Side-chain replacements in a nanobody against a Bradyrhizobium mobilization protein

The target was a mobilization protein from Bradyrhizobium, or possibly one domain of it. The site was mostly helical, with a mix of hydrophobic and charged side chains.

Target sequence: MTKAENRAAAKAWHDERMRQRAEDARAEAVAADLAELGRLRHYLVFGRKDGRADRDKLMNAIDDYVEEMTGDRTKLHAQGSSIGA

Starting nanobody (VHH): QLQLVESGGGLVQAGGSMRLSCAASGSISKYLGGWHRQAPGKQRELVAAILREPLVYDDSVKGRFTISRDNTKNTVYLQMNSLKVEDTAVYYCARIQTSPGEKDYWGQGTQVTVSS

Co-folded model of the target and the binder:
Amino acid sequence: MTKAENRAAAKAWHDERMRQRAEDARAEAVAADLAELGRLRHYLVFGRKDGRADRDKLMNAIDDYVEEMTGDRTKLHAQGSSIGA
Amino acid sequence: QLQLVESGGGLVQAGGSMRLSCAASGSISKYLGGWHRQAPGKQRELVAAILREPLVYDDSVKGRFTISRDNTKNTVYLQMNSLKVEDTAVYYCARIQTSPGEKDYWGQGTQVTVSS
């Protein structure tokens, strides 16, 4: 391989490592978001006494975000939701 | 304790634009940020909320308001365009709590007055 080909291969490998690290960071951020939203959703269902419209608006937005990120808008519903029914 | 300070409010003519800022005393990278407003004689209402990206806008502000954040400045912004007289309110930034028994953190509020 020529020196130019070697340099191009090294750059491609570095670019792929950077892309992979960015994907890993994004996945970690999404997981952290889901954990925080699970706690918030639980509190909105069982603990929060704020105005009803704001509660429903936030719960729907959480479920929409979860659908976008996981394909399952009910993923956080099982987190103790049956206890306070 | 997280402290939130709003700025950027004031008087603006209808059709105008205004940007509110909410500086936080600590990192906001993992917290649900929000803007609320309270018009005279009305209950406080959620205007917009953001996690890493915008989560929700009230229907009355969709297409006109944009929530954003800058984690390097620990600041959440609300860009308000095409302002209407009915947008007149005290605007509060908030950190929405996720634990029972805790309270939300609220700023002092900033007045936005839209004149016709």

All structures and outcomes were computed rather than measured, with each effect judged by comparing predicted interfaces. Numbering is sequential along each chain and follows no antibody scheme. Every replacement was made in the nanobody, and "the parent" means the best design at that point.

1. P54F, in CDR2, gave a better predicted binder than the start and became the parent. Proline had made no consistent contact, whereas phenylalanine lay against target L37, A61, I62 and Y65 and formed a backbone hydrogen bond with target D33. Covering this hydrophobic patch probably helped, although the nanobody also shifted and its L55 left target A61 and Y65.

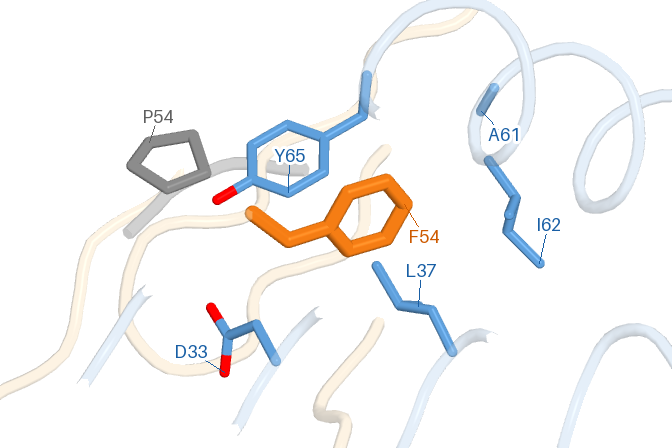
P54F near target D33, L37, A61, I62 and Y65, with the old binder overlaid on the new pose (old side chain gray, new one orange, target residues blue). Only one of the repeated predictions is pictured each time, with dashes for its possible hydrogen bonds; the text follows the consensus of the predictions, so the two can differ.

2. Q97A, in CDR3, was predicted to impair binding, so glutamine stayed. It had rested against target Y43 and hydrogen-bonded to it. Alanine made a backbone hydrogen bond with target R48 instead, and nanobody D104 gained a salt bridge to that arginine, but these apparently could not make up for the loss.

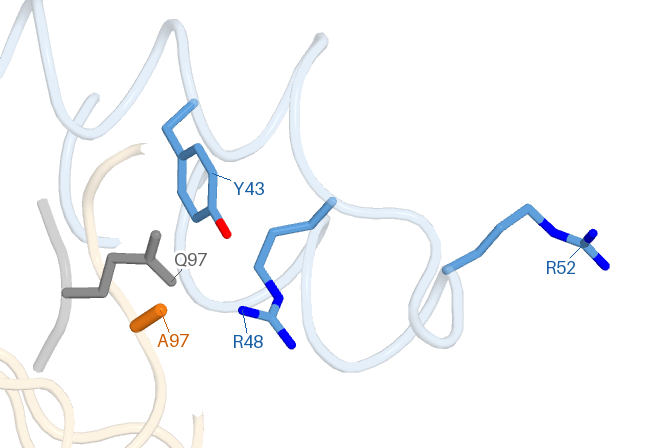
Q97A with target Y43, R48 and R52.

3. L51I, in CDR2, made a far poorer predicted binder. Leucine had touched target D33, E36 and L37, while the mutant could not be placed reliably on the target. Isoleucine is similarly hydrophobic but branches closer to the backbone, which suggested that shape mattered here.

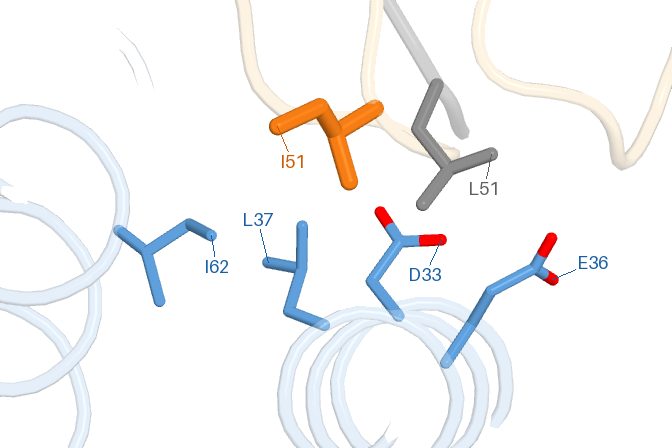
L51I overlaid on the parent's pose, beside target D33, E36, L37 and I62.

4. L51D was predicted to impair binding severely. No dependable binding mode emerged, so there were no new contacts to inspect. One plausible cause was repulsion, since the replacement put a carboxylate where leucine had met the target's acidic D33 and E36.

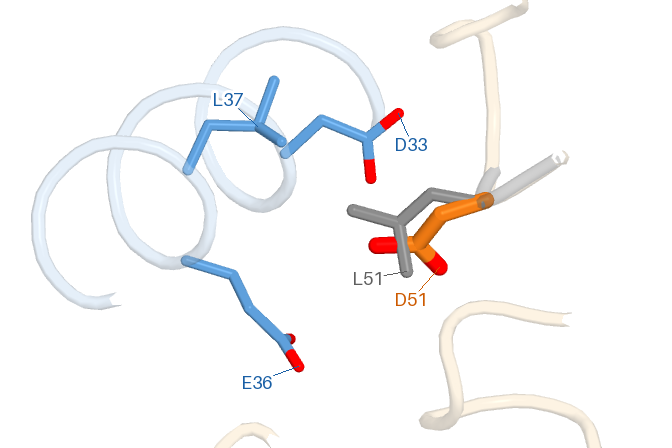
L51D superimposed on the parent's pose, with target D33, E36 and L37.

5. With R52Y, in CDR2, the nanobody was a much poorer predicted binder. Arginine had lain along target A29, A32 and D33, making both a salt bridge and a backbone hydrogen bond with D33. Neutral tyrosine cannot supply that charge pair, which may explain why the mutant's placement was uncertain.

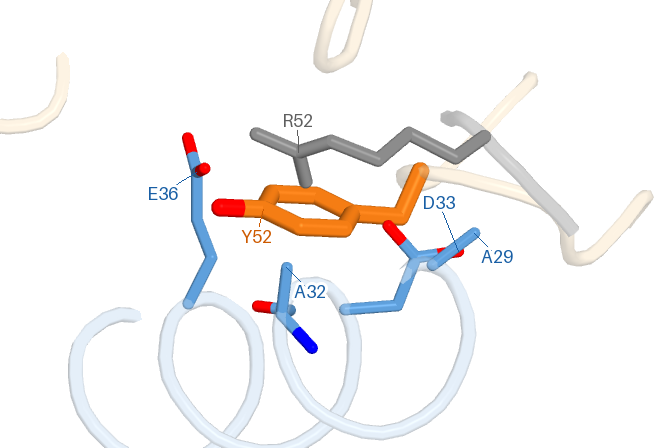
R52Y overlaid on the parent's pose, near target A29, A32, D33 and E36.

6. L51N left predicted binding about the same, and the parent kept leucine. Asparagine gave up the contact with target L37 but hydrogen-bonded to target D33 and E36, while several contacts elsewhere rearranged. It branches at the same point as leucine and lacks aspartate's charge, so the position seemed to accept a neutral side chain of that shape.

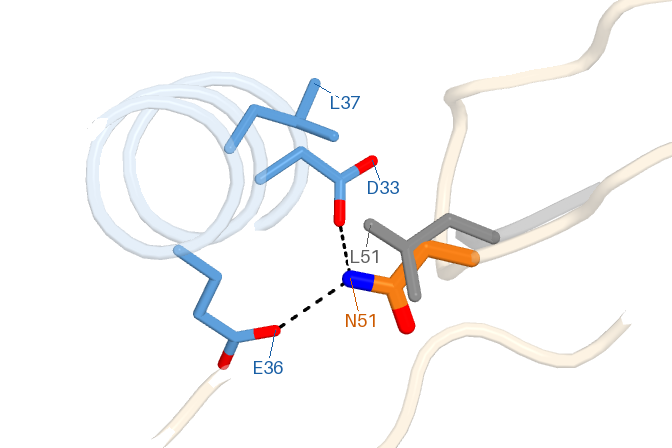
L51N alongside target D33, E36 and L37.

7. F54H produced a far poorer predicted binder. The phenyl ring had covered target L37, A61, I62 and Y65, and with histidine no convincing complex was found. The smaller, more polar ring was presumably a bad match for this hydrophobic surface.

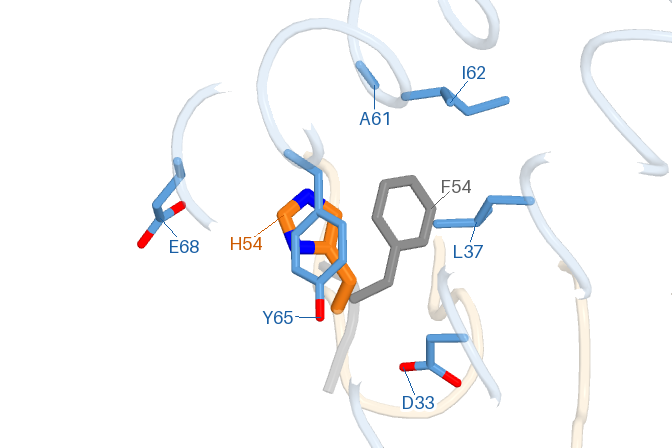
F54H superimposed on the parent's pose, with target D33, L37, A61, I62, Y65 and E68.

8. L51F was predicted to impair binding greatly. Leucine's contacts with target D33, E36 and L37 gave way to an arrangement too uncertain to interpret. A rigid ring may have been too bulky for a space that accommodated leucine and asparagine.

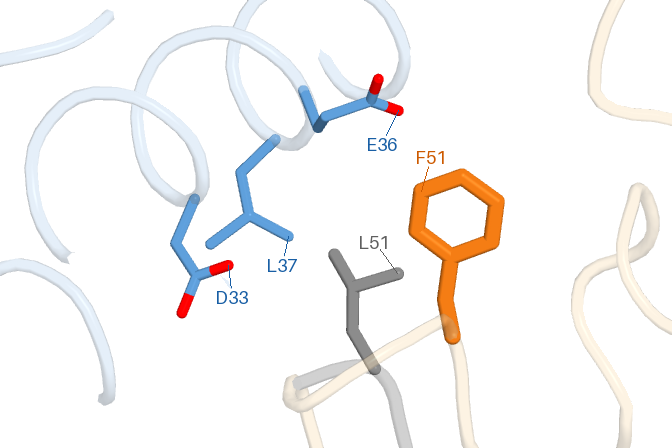
L51F with target D33, E36 and L37.

9. V56F, in CDR2, was predicted to improve binding and was carried forward. Valine had reached only target A61, while phenylalanine also touched K57 and L58, probably burying more of that helix. Elsewhere, nanobody L32 and L51 gained contact with target L40, and framework L46 lost its interactions with target K57.

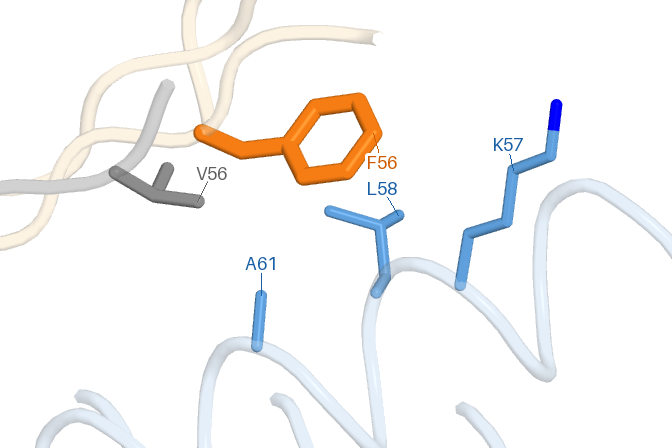
V56F beside target K57, L58 and A61.

10. T98E, in CDR3, made no appreciable difference to predicted binding and was not kept. Glutamate preserved threonine's contact with target L40 but brought a negative charge close to target E36. Any repulsion appeared to be small or offset.

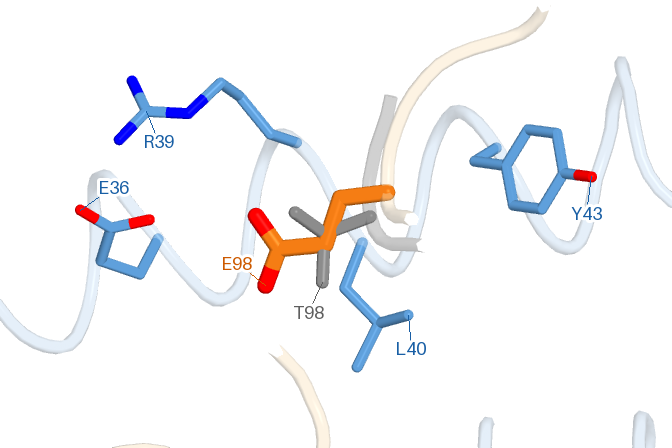
T98E with target E36, R39, L40 and Y43.

11. The F56Y mutant was about level with the parent as a predicted binder, so phenylalanine remained. Both rings sat against target K57, L58 and A61. The shared aromatic surface seemed to be what counted, with the hydroxyl adding no evident benefit.

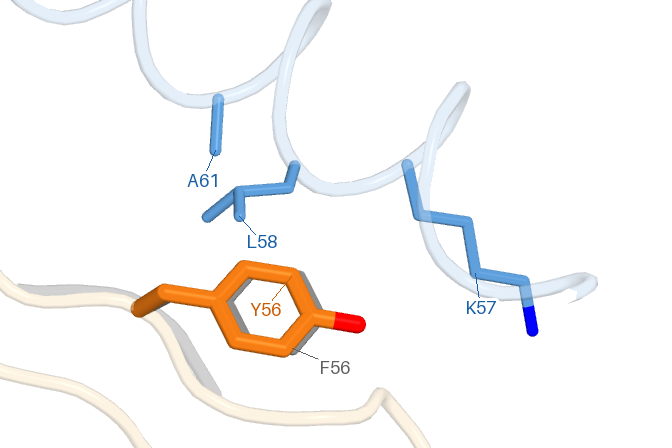
F56Y next to target K57, L58 and A61.

12. L32W, in CDR1, yielded a poorer predicted binder. Tryptophan touched target L40 and L58 just as leucine had, but the salt bridge between nanobody D104 and target R48 disappeared. The local contacts did not explain the decline, though the large indole may have disturbed CDR3.

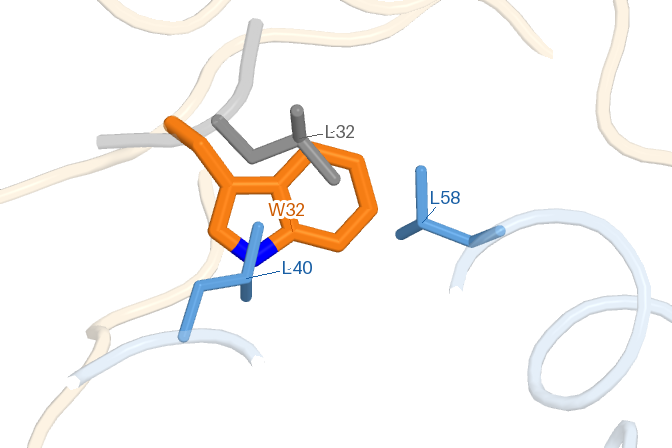
L32W with target L40 and L58.

13. E53R, in CDR2, gave a better predicted binder, which became the parent. Glutamate had sat against target D33, and arginine formed a salt bridge with it. Turning a meeting of two acids into a complementary charge pair was the likely source of the gain.

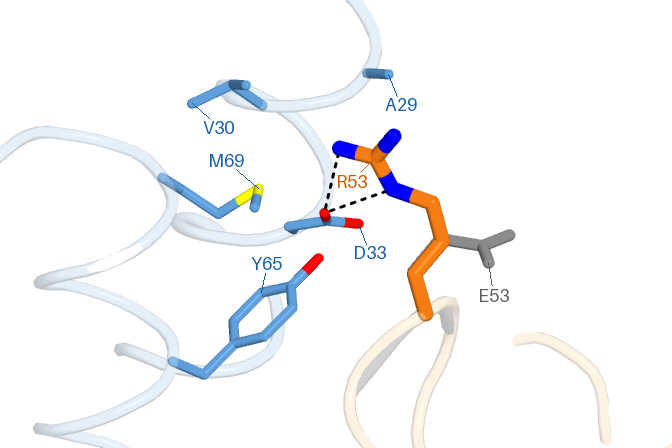
E53R near target A29, V30, D33, Y65 and M69.

14. F54L was predicted to impair binding sharply. Leucine still touched target L37, A61, I62 and Y65, but missed L58, which phenylalanine reached in this parent. Nanobody L32 also lost target L40, and nanobody L51 lost target E36. These changes looked modest for so large a drop; taken with F54H, they suggested a need for both size and hydrophobicity.

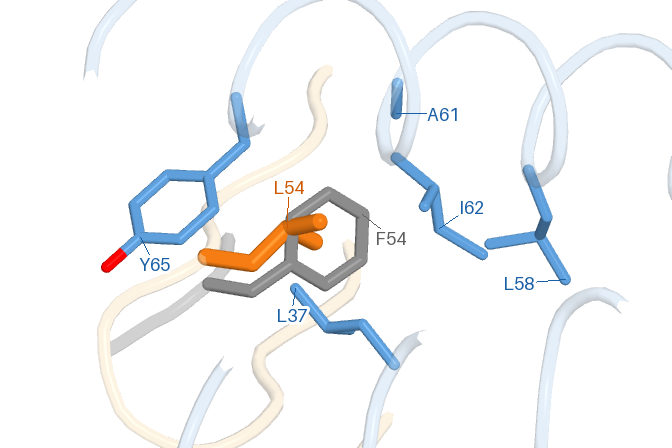
F54L among target L37, L58, A61, I62 and Y65.

15. The R53I mutant was a poorer predicted binder than the parent. Isoleucine touched target R26, A29 and V30 and made a backbone hydrogen bond with D33, but the salt bridge was gone, and nanobody L32 and L51 lost contact with target L40. As with glutamate, the lack of a positive charge opposite D33 probably counted against it.

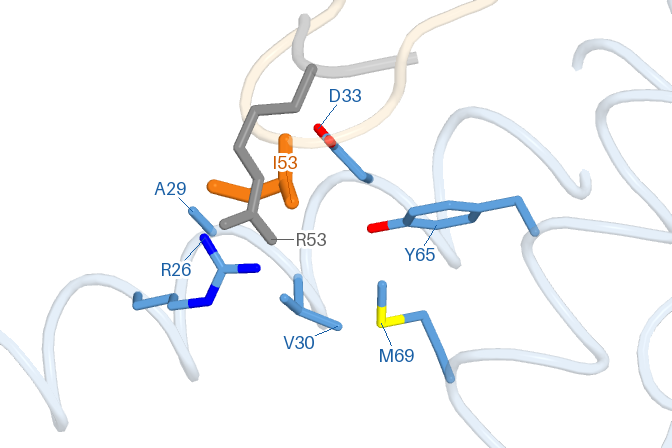
R53I with target R26, A29, V30, D33, Y65 and M69.

16. T98V left predicted binding essentially unchanged, and threonine was retained. Valine kept the contact with target L40 and exchanged the hydrogen bond to target R39 for simple packing against it. Together with T98E, this implied that the hydroxyl was dispensable.

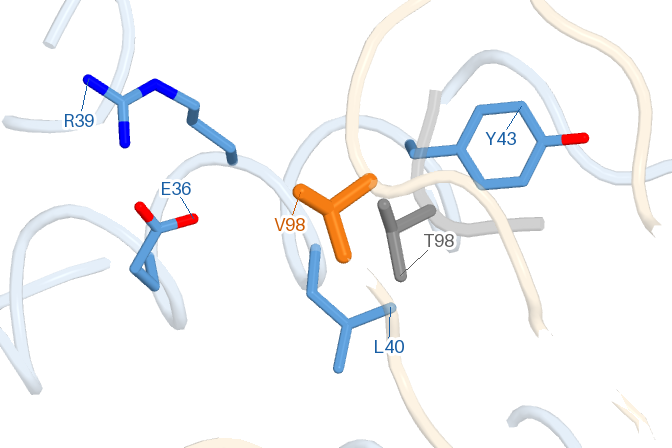
T98V beside target E36, R39, L40 and Y43.

The best design overall combined P54F, V56F and E53R. It was a far better predicted binder than the start, although confidence in its modelled interface was only moderate.

Final nanobody: QLQLVESGGGLVQAGGSMRLSCAASGSISKYLGGWHRQAPGKQRELVAAILRRFLFYDDSVKGRFTISRDNTKNTVYLQMNSLKVEDTAVYYCARIQTSPGEKDYWGQGTQVTVSS

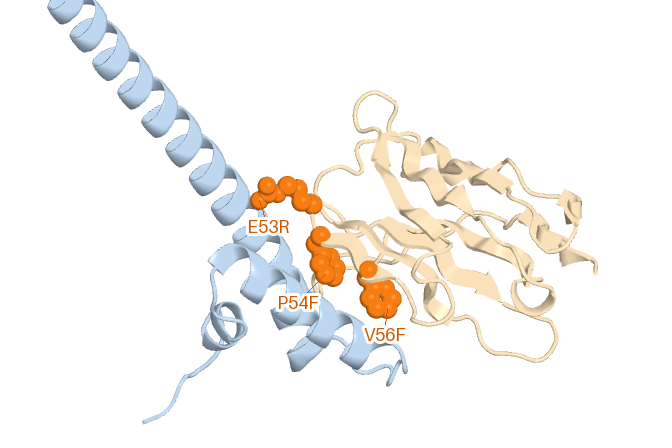
The whole final complex, with the target pale blue, the nanobody pale orange and the side chains changed by E53R, P54F and V56F as orange spheres.

Against this target, the predictions favored a CDR2 that offered aromatic rings to the hydrophobic surface and positive charge to the acid beside it. That meant phenylalanine at nanobody position 54 against target L37, L58, A61, I62 and Y65, phenylalanine or tyrosine at 56 against target K57, L58 and A61, and arginines at 52 and 53 paired with target D33. Nanobody position 51 suited a neutral, leucine-shaped side chain, with asparagine doing about as well.

Outside CDR2, the predictions favored keeping nanobody L32 against target L40 and nanobody Q97 against target Y43, while position 98 tolerated threonine, glutamate or valine. Nanobody D58, E102 and D104 formed modelled salt bridges with target K57, R39 and R48, respectively, but were never varied. The changes to avoid in the nanobody, by prediction, were a smaller or more polar residue at 54, loss of positive charge at 52 or 53, a beta-branched, acidic or aromatic residue at 51, tryptophan at 32 and alanine at 97.